Side chains at the interface between a nanobody and YwaC

The surface this nanobody covers on YwaC, a GTP pyrophosphokinase from Eubacteriales, is built mostly from helices, with a few stretches of strand and loop. Hydrophobic patches lie among acidic and basic side chains, so a binder has both shape and charge to match.

The target sequence, possibly one domain of the protein: MVFYEENKKKQDVFVENVQKRTEALVTAGNILMRKRKTGKMKEECNLVKEDSFEQKKKQIEQELEESGLKNIYSEVIWDIIPEINEVSRRISAECGRQVMDNVTWRIKSPESIANKLRRKNREISLDCALRTLNDMAGIRVVCPFQDDVYRMAKAIRKLPGLKVIKVKNYISHPKASGYRSIHVIVEALHNEETVRVEIQVRSVAMNYWAILDHQLCYKNERKETEKLRRELKACSIDIAEIDKRFLKLRKQIEKL

The starting nanobody: EVQLVESGGGVVQPGGSLRLSCAASGFRFFLYGMSWVRQAPGKGPEWVSSISMFGGEILYADSVKGRFTISRDNSKNTLYLQMNSLRPEDTALYYCAKEGLYEPGVLDYSSQGTLVTVSS

Structure prediction before any mutation:
Amino acid sequence: MVFYEENKKKQDVFVENVQKRTEALVTAGNILMRKRKTGKMKEECNLVKEDSFEQKKKQIEQELEESGLKNIYSEVIWDIIPEINEVSRRISAECGRQVMDNVTWRIKSPESIANKLRRKNREISLDCALRTLNDMAGIRVVCPFQDDVYRMAKAIRKLPGLKVIKVKNYISHPKASGYRSIHVIVEALHNEETVRVEIQVRSVAMNYWAILDHQLCYKNERKETEKLRRELKACSIDIAEIDKRFLKLRKQIEKL
Amino acid sequence: EVQLVESGGGVVQPGGSLRLSCAASGFRFFLYGMSWVRQAPGKGPEWVSSISMFGGEILYADSVKGRFTISRDNSKNTLYLQMNSLRPEDTALYYCAKEGLYEPGVLDYSSQGTLVTVSS
């Protein structure tokens, strides 16, 4: 009786201490979340304070270089790319043709980070970028045909070791600009850390338009005209029709 | 293994100062926001201060604002809390805690705590 009751007391004290510490973390986290929400509202009212956009961009660049964050993203990307290549090989064998033209990658530049945060009306800082942007590390998968885009995106979503956070279908719901793609946002575990990677899956046709749109508008910080935007969108519609025509042709050839 | 080891606690008179340190290991320190939390005897836990990954966001509880300064040194994997103008009501067990990267306000690991006693 005595040994049992002493052992039970030790177990009860241990359980109580673990529960108390957990409750403290939850309580403190809730307070932090409320405080952060209030500060975010004030920050939105006081956007663009003392530092210029160029100074904020340079600070992001310095923090990226000094932190080693680029190395972490590069390592995660190179964990994922072999898995994408294996998916492509498997699906290509099943289809009897290659379903992936290429895969490329990039880490978002300081300028692109700063511009995206500004467009989203957010604090221009690496802290904000890390918390809120899903595309700091990007992988781009280019497929010959539109149905291959869906096959590859579906298979990528099932890769073990990746947690799918969000899927954005810009093929069925193109952006206002005419941009078409599928974005699969994943969290990947690397060296006990979890980081987000955006995987873009496009047809060759979608990628063609996206590259040209980028080249025509990227360096022009001047406001593009409504006429220019309409012409770029019209091109994207024409390219999407050509993409569908090639898909129909391939399917007709396969029936022969 | 995630480890957070704090130091710098002790006994100090009202109006005095202390500096707490929290050494981190087993994870990439700069990827995570960090917080100080305290719990006084017989009271509920109180969030004290937080600092973002690169120090772009620093927040304080109203009870410590102007007296406490949070900082971090990512090259040394260390979090700090400079506590000035200490009051008896600052007496508490102080913890450092790690925030999850994509889960704002979720504190997913803490240190054991160091006692700060403010008394004459």

Residues are numbered sequentially along each chain, not by an antibody scheme. All the structures here are computed, and every effect on binding is a prediction rather than a measurement. Each round makes one substitution in the current lead, the best design so far, and is judged against it.

What does Leu101Ile do in the nanobody's third binding loop, where the leucine only grazes the target's Leu130, Arg131, Thr194 and Val195? The modelled interface deteriorates sharply, and the starting design remains the current lead. The variant cannot be placed reliably on the target. Such light contacts do not explain the loss, though isoleucine branches closer to the backbone and may alter the loop's shape.

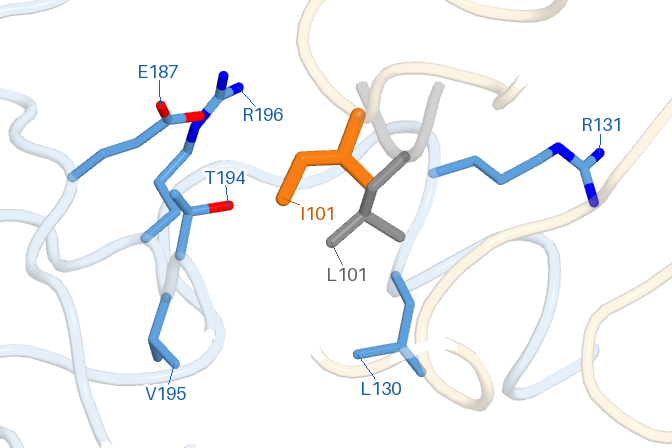
Leu101Ile, with the old side chain in gray, the new one in orange and target residues, including Leu130, Arg131 and Val195, in blue. These views use one predicted model apiece and draw its polar contacts as dashes; the discussion ignores those that don't recur across predictions.

How does the same exchange fare as Leu107Ile, where the binder's leucine rests against Leu25, Ala28 and Gly29 of a target helix? Here too the modelled interface deteriorates badly, so leucine stays. No trustworthy binding arrangement emerges. Alanine and glycine make a shallow spot on a helix, which leucine's forked tip may fill better.

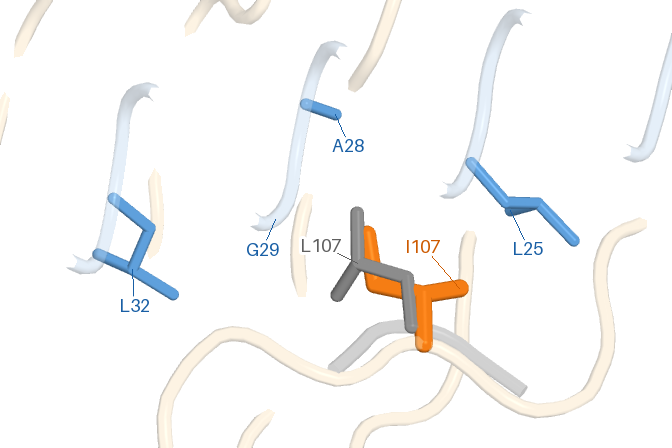
Leu107Ile beside the target's Leu25, Ala28, Gly29 and Leu32.

What about Leu31Phe in the first binding loop, replacing a leucine that touches the target's Ile72 and Glu193? The result is a large deterioration in the modelled interface, and the substitution is dropped. The variant's position is uncertain, but an aromatic ring could be too bulky for this space.

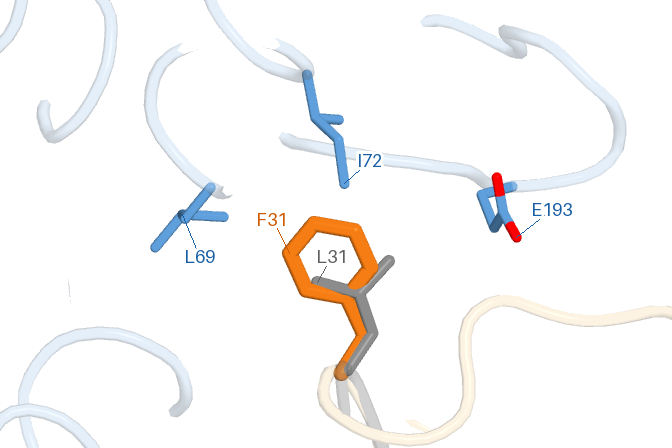
Leu31Phe, overlaid on the earlier design's pose, with the target's Leu69, Ile72 and Glu193.

In the second loop, the binder's Phe54 lies against the target's Glu63, Ser67, Leu126, Asp127 and Leu130, and its backbone hydrogen-bonds to Asp127. What follows from Phe54Asn? The modelled interface deteriorates, leaving the current lead as it is. There is no dependable picture of the new contacts, but a small polar amide probably cannot replace the broad hydrophobic face of the ring.

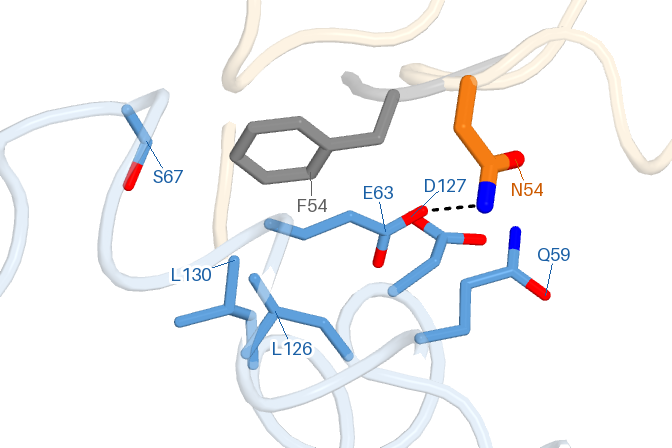
Phe54Asn among the target's Glu63, Ser67, Leu126, Asp127 and Leu130.

The binder's Arg28 touches the target's Ile72 and Glu193, holding the latter through a salt bridge and a backbone hydrogen bond. What happens with Arg28Thr? The modelled interface improves, and this variant becomes the current lead. Threonine gives up the salt bridge and the Ile72 contact, but stays against Glu193, keeps the backbone bond and adds a side-chain hydrogen bond to it. A short side chain may be less costly to hold in place than a long, flexible arginine.

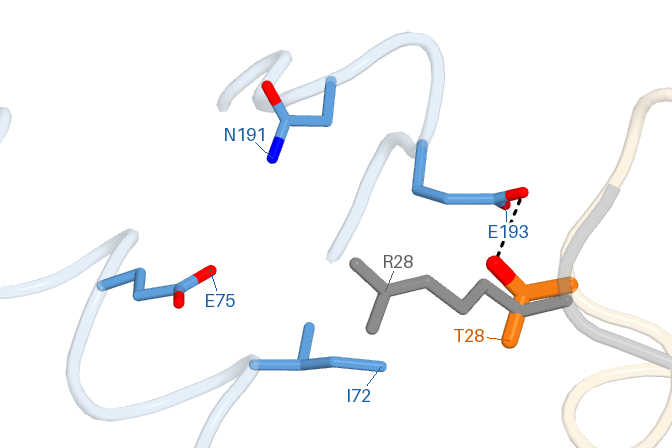
Arg28Thr near the target's Ile72, Asn191 and Glu193.

How does the design respond to Gly56Ser, at a second-loop glycine whose only contact is a backbone hydrogen bond to the target's Asp127? The substitution improves the modelled interface and is carried forward with Thr28. Serine retains that bond, nestles against Asp127 and hydrogen-bonds to the target's Glu123, Ser125 and Asp127. The binder's neighbouring Gly55 also gains a backbone bond to Asp127. The likely benefit is a small hydroxyl placed where an acidic patch offers hydrogen-bond acceptors.

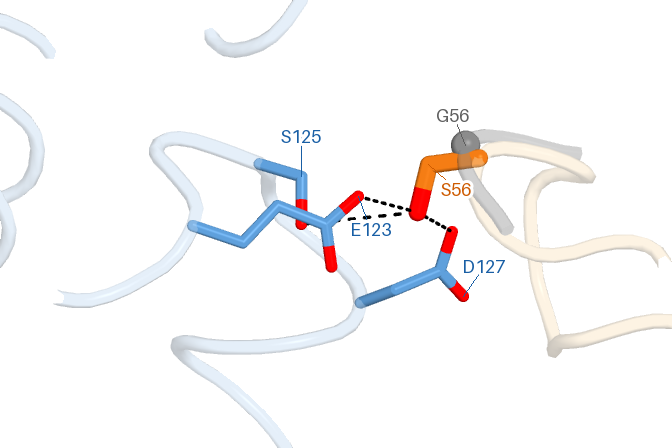
Gly56Ser with the target's Glu123, Ser125 and Asp127.

The binder's Tyr102 sits on the target's strand residues Glu187, Val195 and Arg196, hydrogen-bonding to the backbone of Arg196. What is the effect of Tyr102Lys? The modelled interface deteriorates, and tyrosine is retained. Lysine bonds instead to the backbone of the target's Leu133 and brings its positive charge close to Arg196. The binder's Leu101 gains contact with the target's Thr194, but the target's Arg131 loses its packing with binder Met53 and its salt bridges to binder Glu57 and Glu99. Charge repulsion and lost ring packing probably both contribute.

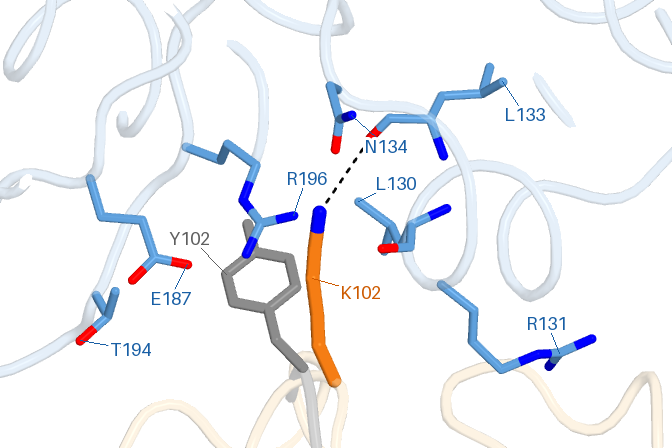
Tyr102Lys amid the target's Arg131, Leu133, Glu187 and Arg196.

What does Leu31Asp do, given that the binder's leucine now leans on the target's Glu193? It makes the modelled interface deteriorate severely and is set aside. The variant has no reliable placement, so the reason is tentative: aspartate removes hydrophobic surface and would put a negative charge beside a glutamate.

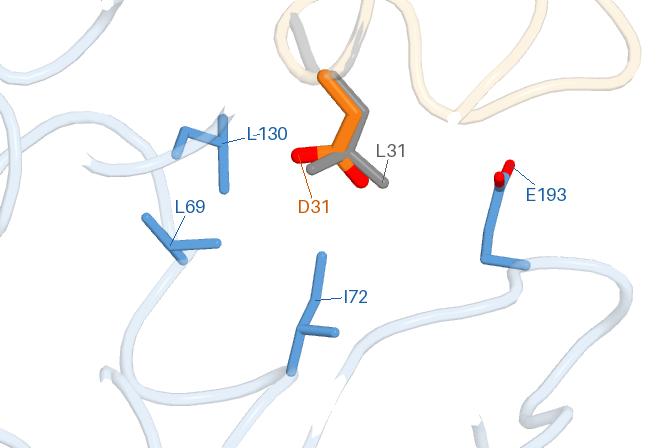
Leu31Asp, superimposed on the earlier design's pose, with the target's Leu69, Ile72, Leu130 and Glu193.

Next door, the binder's Tyr32 both touches and hydrogen-bonds to the target's Glu193. How does Tyr32His compare? The modelled interface improves, and histidine joins the current lead. It makes the same kinds of contact with Glu193, while the binder's Thr28 loses its side-chain hydrogen bond there. The contacts do not account for the gain, although the smaller ring may fit more easily.

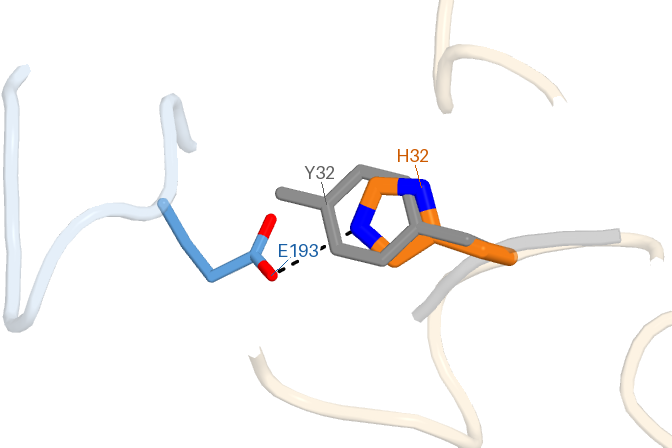
Tyr32His next to the target's Glu193.

What comes of Leu31Ile, with the binder's leucine now lying against the target's Leu130 and Glu193? A steep deterioration of the modelled interface keeps leucine in place. Isoleucine touches the same residues, while elsewhere the binder's Tyr102 loses contact with the target's Glu187, a small change for so large an effect. Taken with the phenylalanine and aspartate variants, this suggests that the position depends on leucine's particular shape.

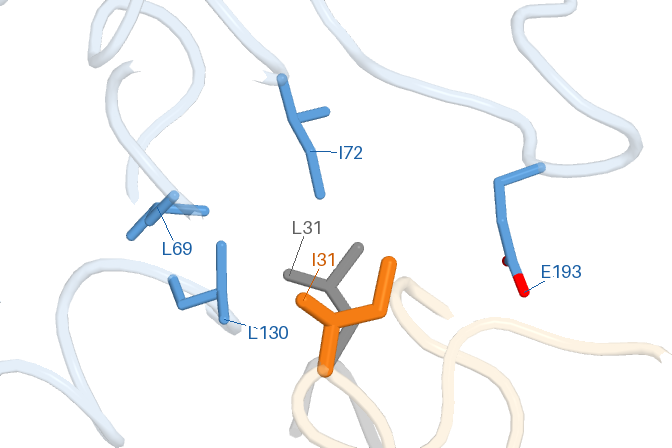
Leu31Ile alongside the target's Leu69, Ile72, Leu130 and Glu193.

The binder's Thr28 still rests on the target's Glu193 and bonds to it through the backbone. With Ser56 and His32 present, how does the reversal Thr28Arg fare? The modelled interface deteriorates, so threonine stays. Arginine keeps those contacts and reaches the target's Ile72 again, but forms no salt bridge this time. It may bring the costs of a long, charged side chain with little in return.

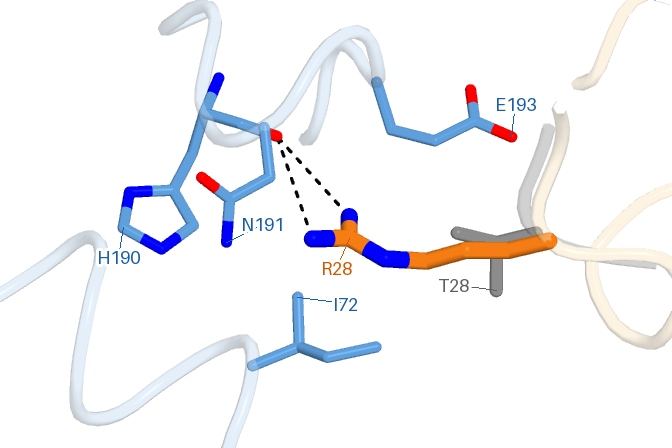
Thr28Arg with the target's Ile72, His190, Asn191 and Glu193.

What if Thr28Tyr puts an aromatic ring where threonine meets the target's Glu193? The modelled interface is about the same, and the current lead keeps threonine. Tyrosine touches the target's Ile72, Asn191 and Glu193 and hydrogen-bonds to Asn191, but lacks the backbone bond to Glu193. The binder's Tyr102 also picks up the target's Thr194. Gains and losses may cancel, and there appears to be room here for a large residue.

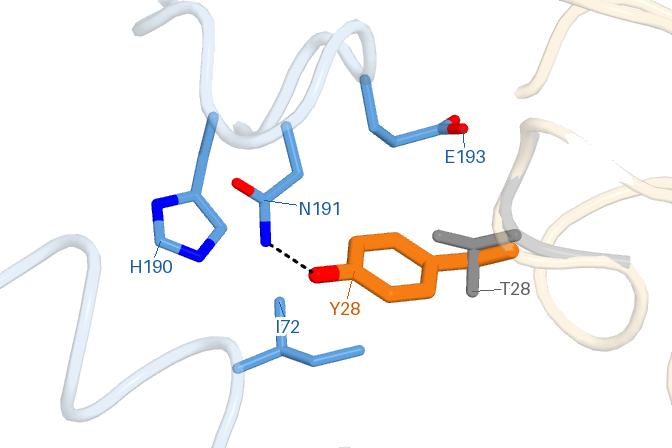
Thr28Tyr beside the target's Ile72, His190, Asn191 and Glu193.

And Thr28Gln, which offers the target's Glu193 a longer, neutral neighbour in place of threonine? The modelled interface holds roughly steady, and the substitution is not adopted. Glutamine touches the target's Ile72 and Glu193 and preserves the backbone bond, just as arginine does. Since glutamine is also flexible and tyrosine is also large, arginine's disadvantage may have more to do with its charged tip, though the contacts do not show why.

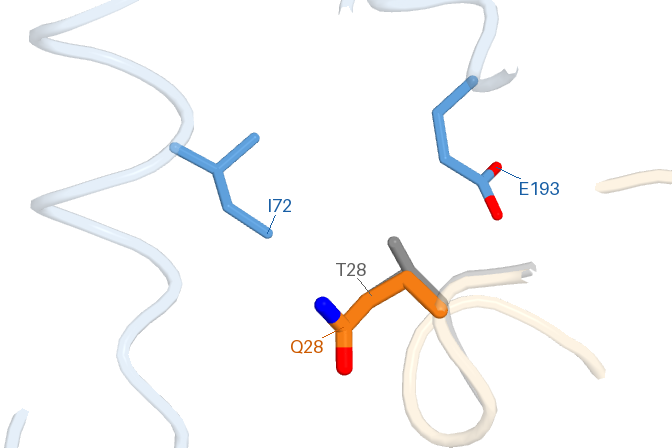
Thr28Gln near the target's Ile72 and Glu193.

The binder's Phe30 covers the target's Ser67, Leu69 and Ile72. Where does Phe30Leu leave the design? The modelled interface is essentially unchanged, and phenylalanine remains. Leucine holds on to Ser67 and Leu69 but not Ile72, while the binder's Leu101 settles against the target's Leu130. An aromatic ring seems dispensable here.

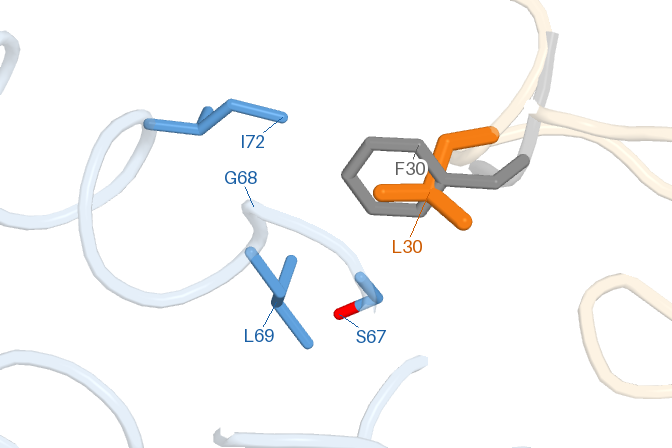
Phe30Leu with the target's Ser67, Gly68, Leu69 and Ile72.

How does Phe30Ile do in place of that same ring over the target's Ser67, Leu69 and Ile72? The modelled interface deteriorates greatly, and the current lead stands. Isoleucine reaches only Ser67. The binder's Leu31, Met53 and Phe54 gain contacts with the target's Leu69, Leu126 and Glu66, respectively, but Phe54 loses its packing against Leu126 and Asp127 and its backbone bond to Asp127. Because leucine is tolerated, branching next to the backbone is the likelier problem than size, with effects that seem to spread to the second loop.

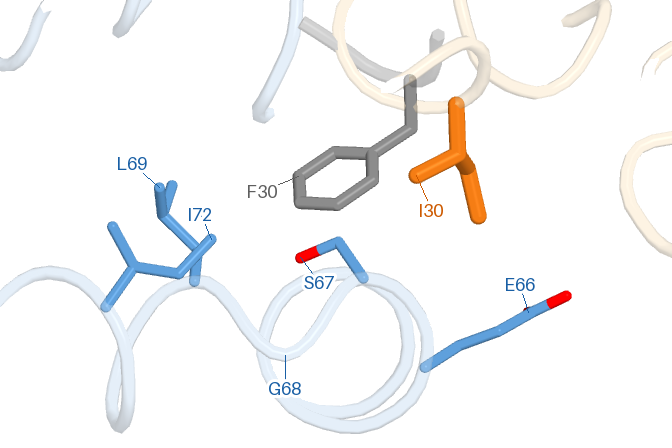
Phe30Ile among the target's Glu66, Ser67, Leu69 and Ile72.

The best design overall carries Arg28Thr, Tyr32His and Gly56Ser. Its modelled interface is greatly improved over the start and is predicted with confidence.

Its sequence: EVQLVESGGGVVQPGGSLRLSCAASGFTFFLHGMSWVRQAPGKGPEWVSSISMFGSEILYADSVKGRFTISRDNSKNTLYLQMNSLRPEDTALYYCAKEGLYEPGVLDYSSQGTLVTVSS

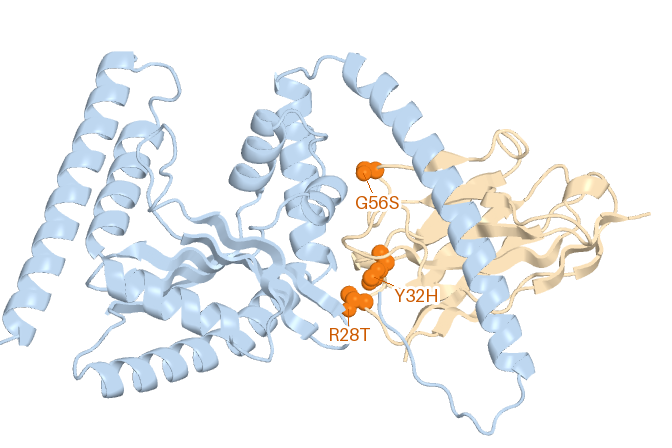
The final complex, with the target in pale blue, the binder in pale orange and the side chains that differ from the start as orange spheres.

Against YwaC, the predictions favor compact polar residues at two acidic sites. Around the target's Glu123 and Asp127, the binder's Ser56 adds to hydrogen bonds from Ser52 and the second loop's backbone. At the target's Glu193, they favor histidine over tyrosine at binder position 32 and a neutral residue at position 28, where threonine, glutamine and tyrosine do about equally well.

They also favor hydrophobic side chains of particular shapes on the binder: leucine at positions 31, 101 and 107, phenylalanine or leucine at 30, and the rings of Phe54 and Tyr102. The binder's Trp47 covers the helix around the target's Ile31 and Leu32, and binder Glu57, Asp62 and Glu99 pair with the target's basic Lys35 and Arg36, though no round tests these positions. The choices predicted to weaken binding are isoleucine at binder positions 30, 31, 101 or 107, phenylalanine or aspartate at 31, asparagine at 54, arginine at 28, and lysine at 102 beside the target's Arg196.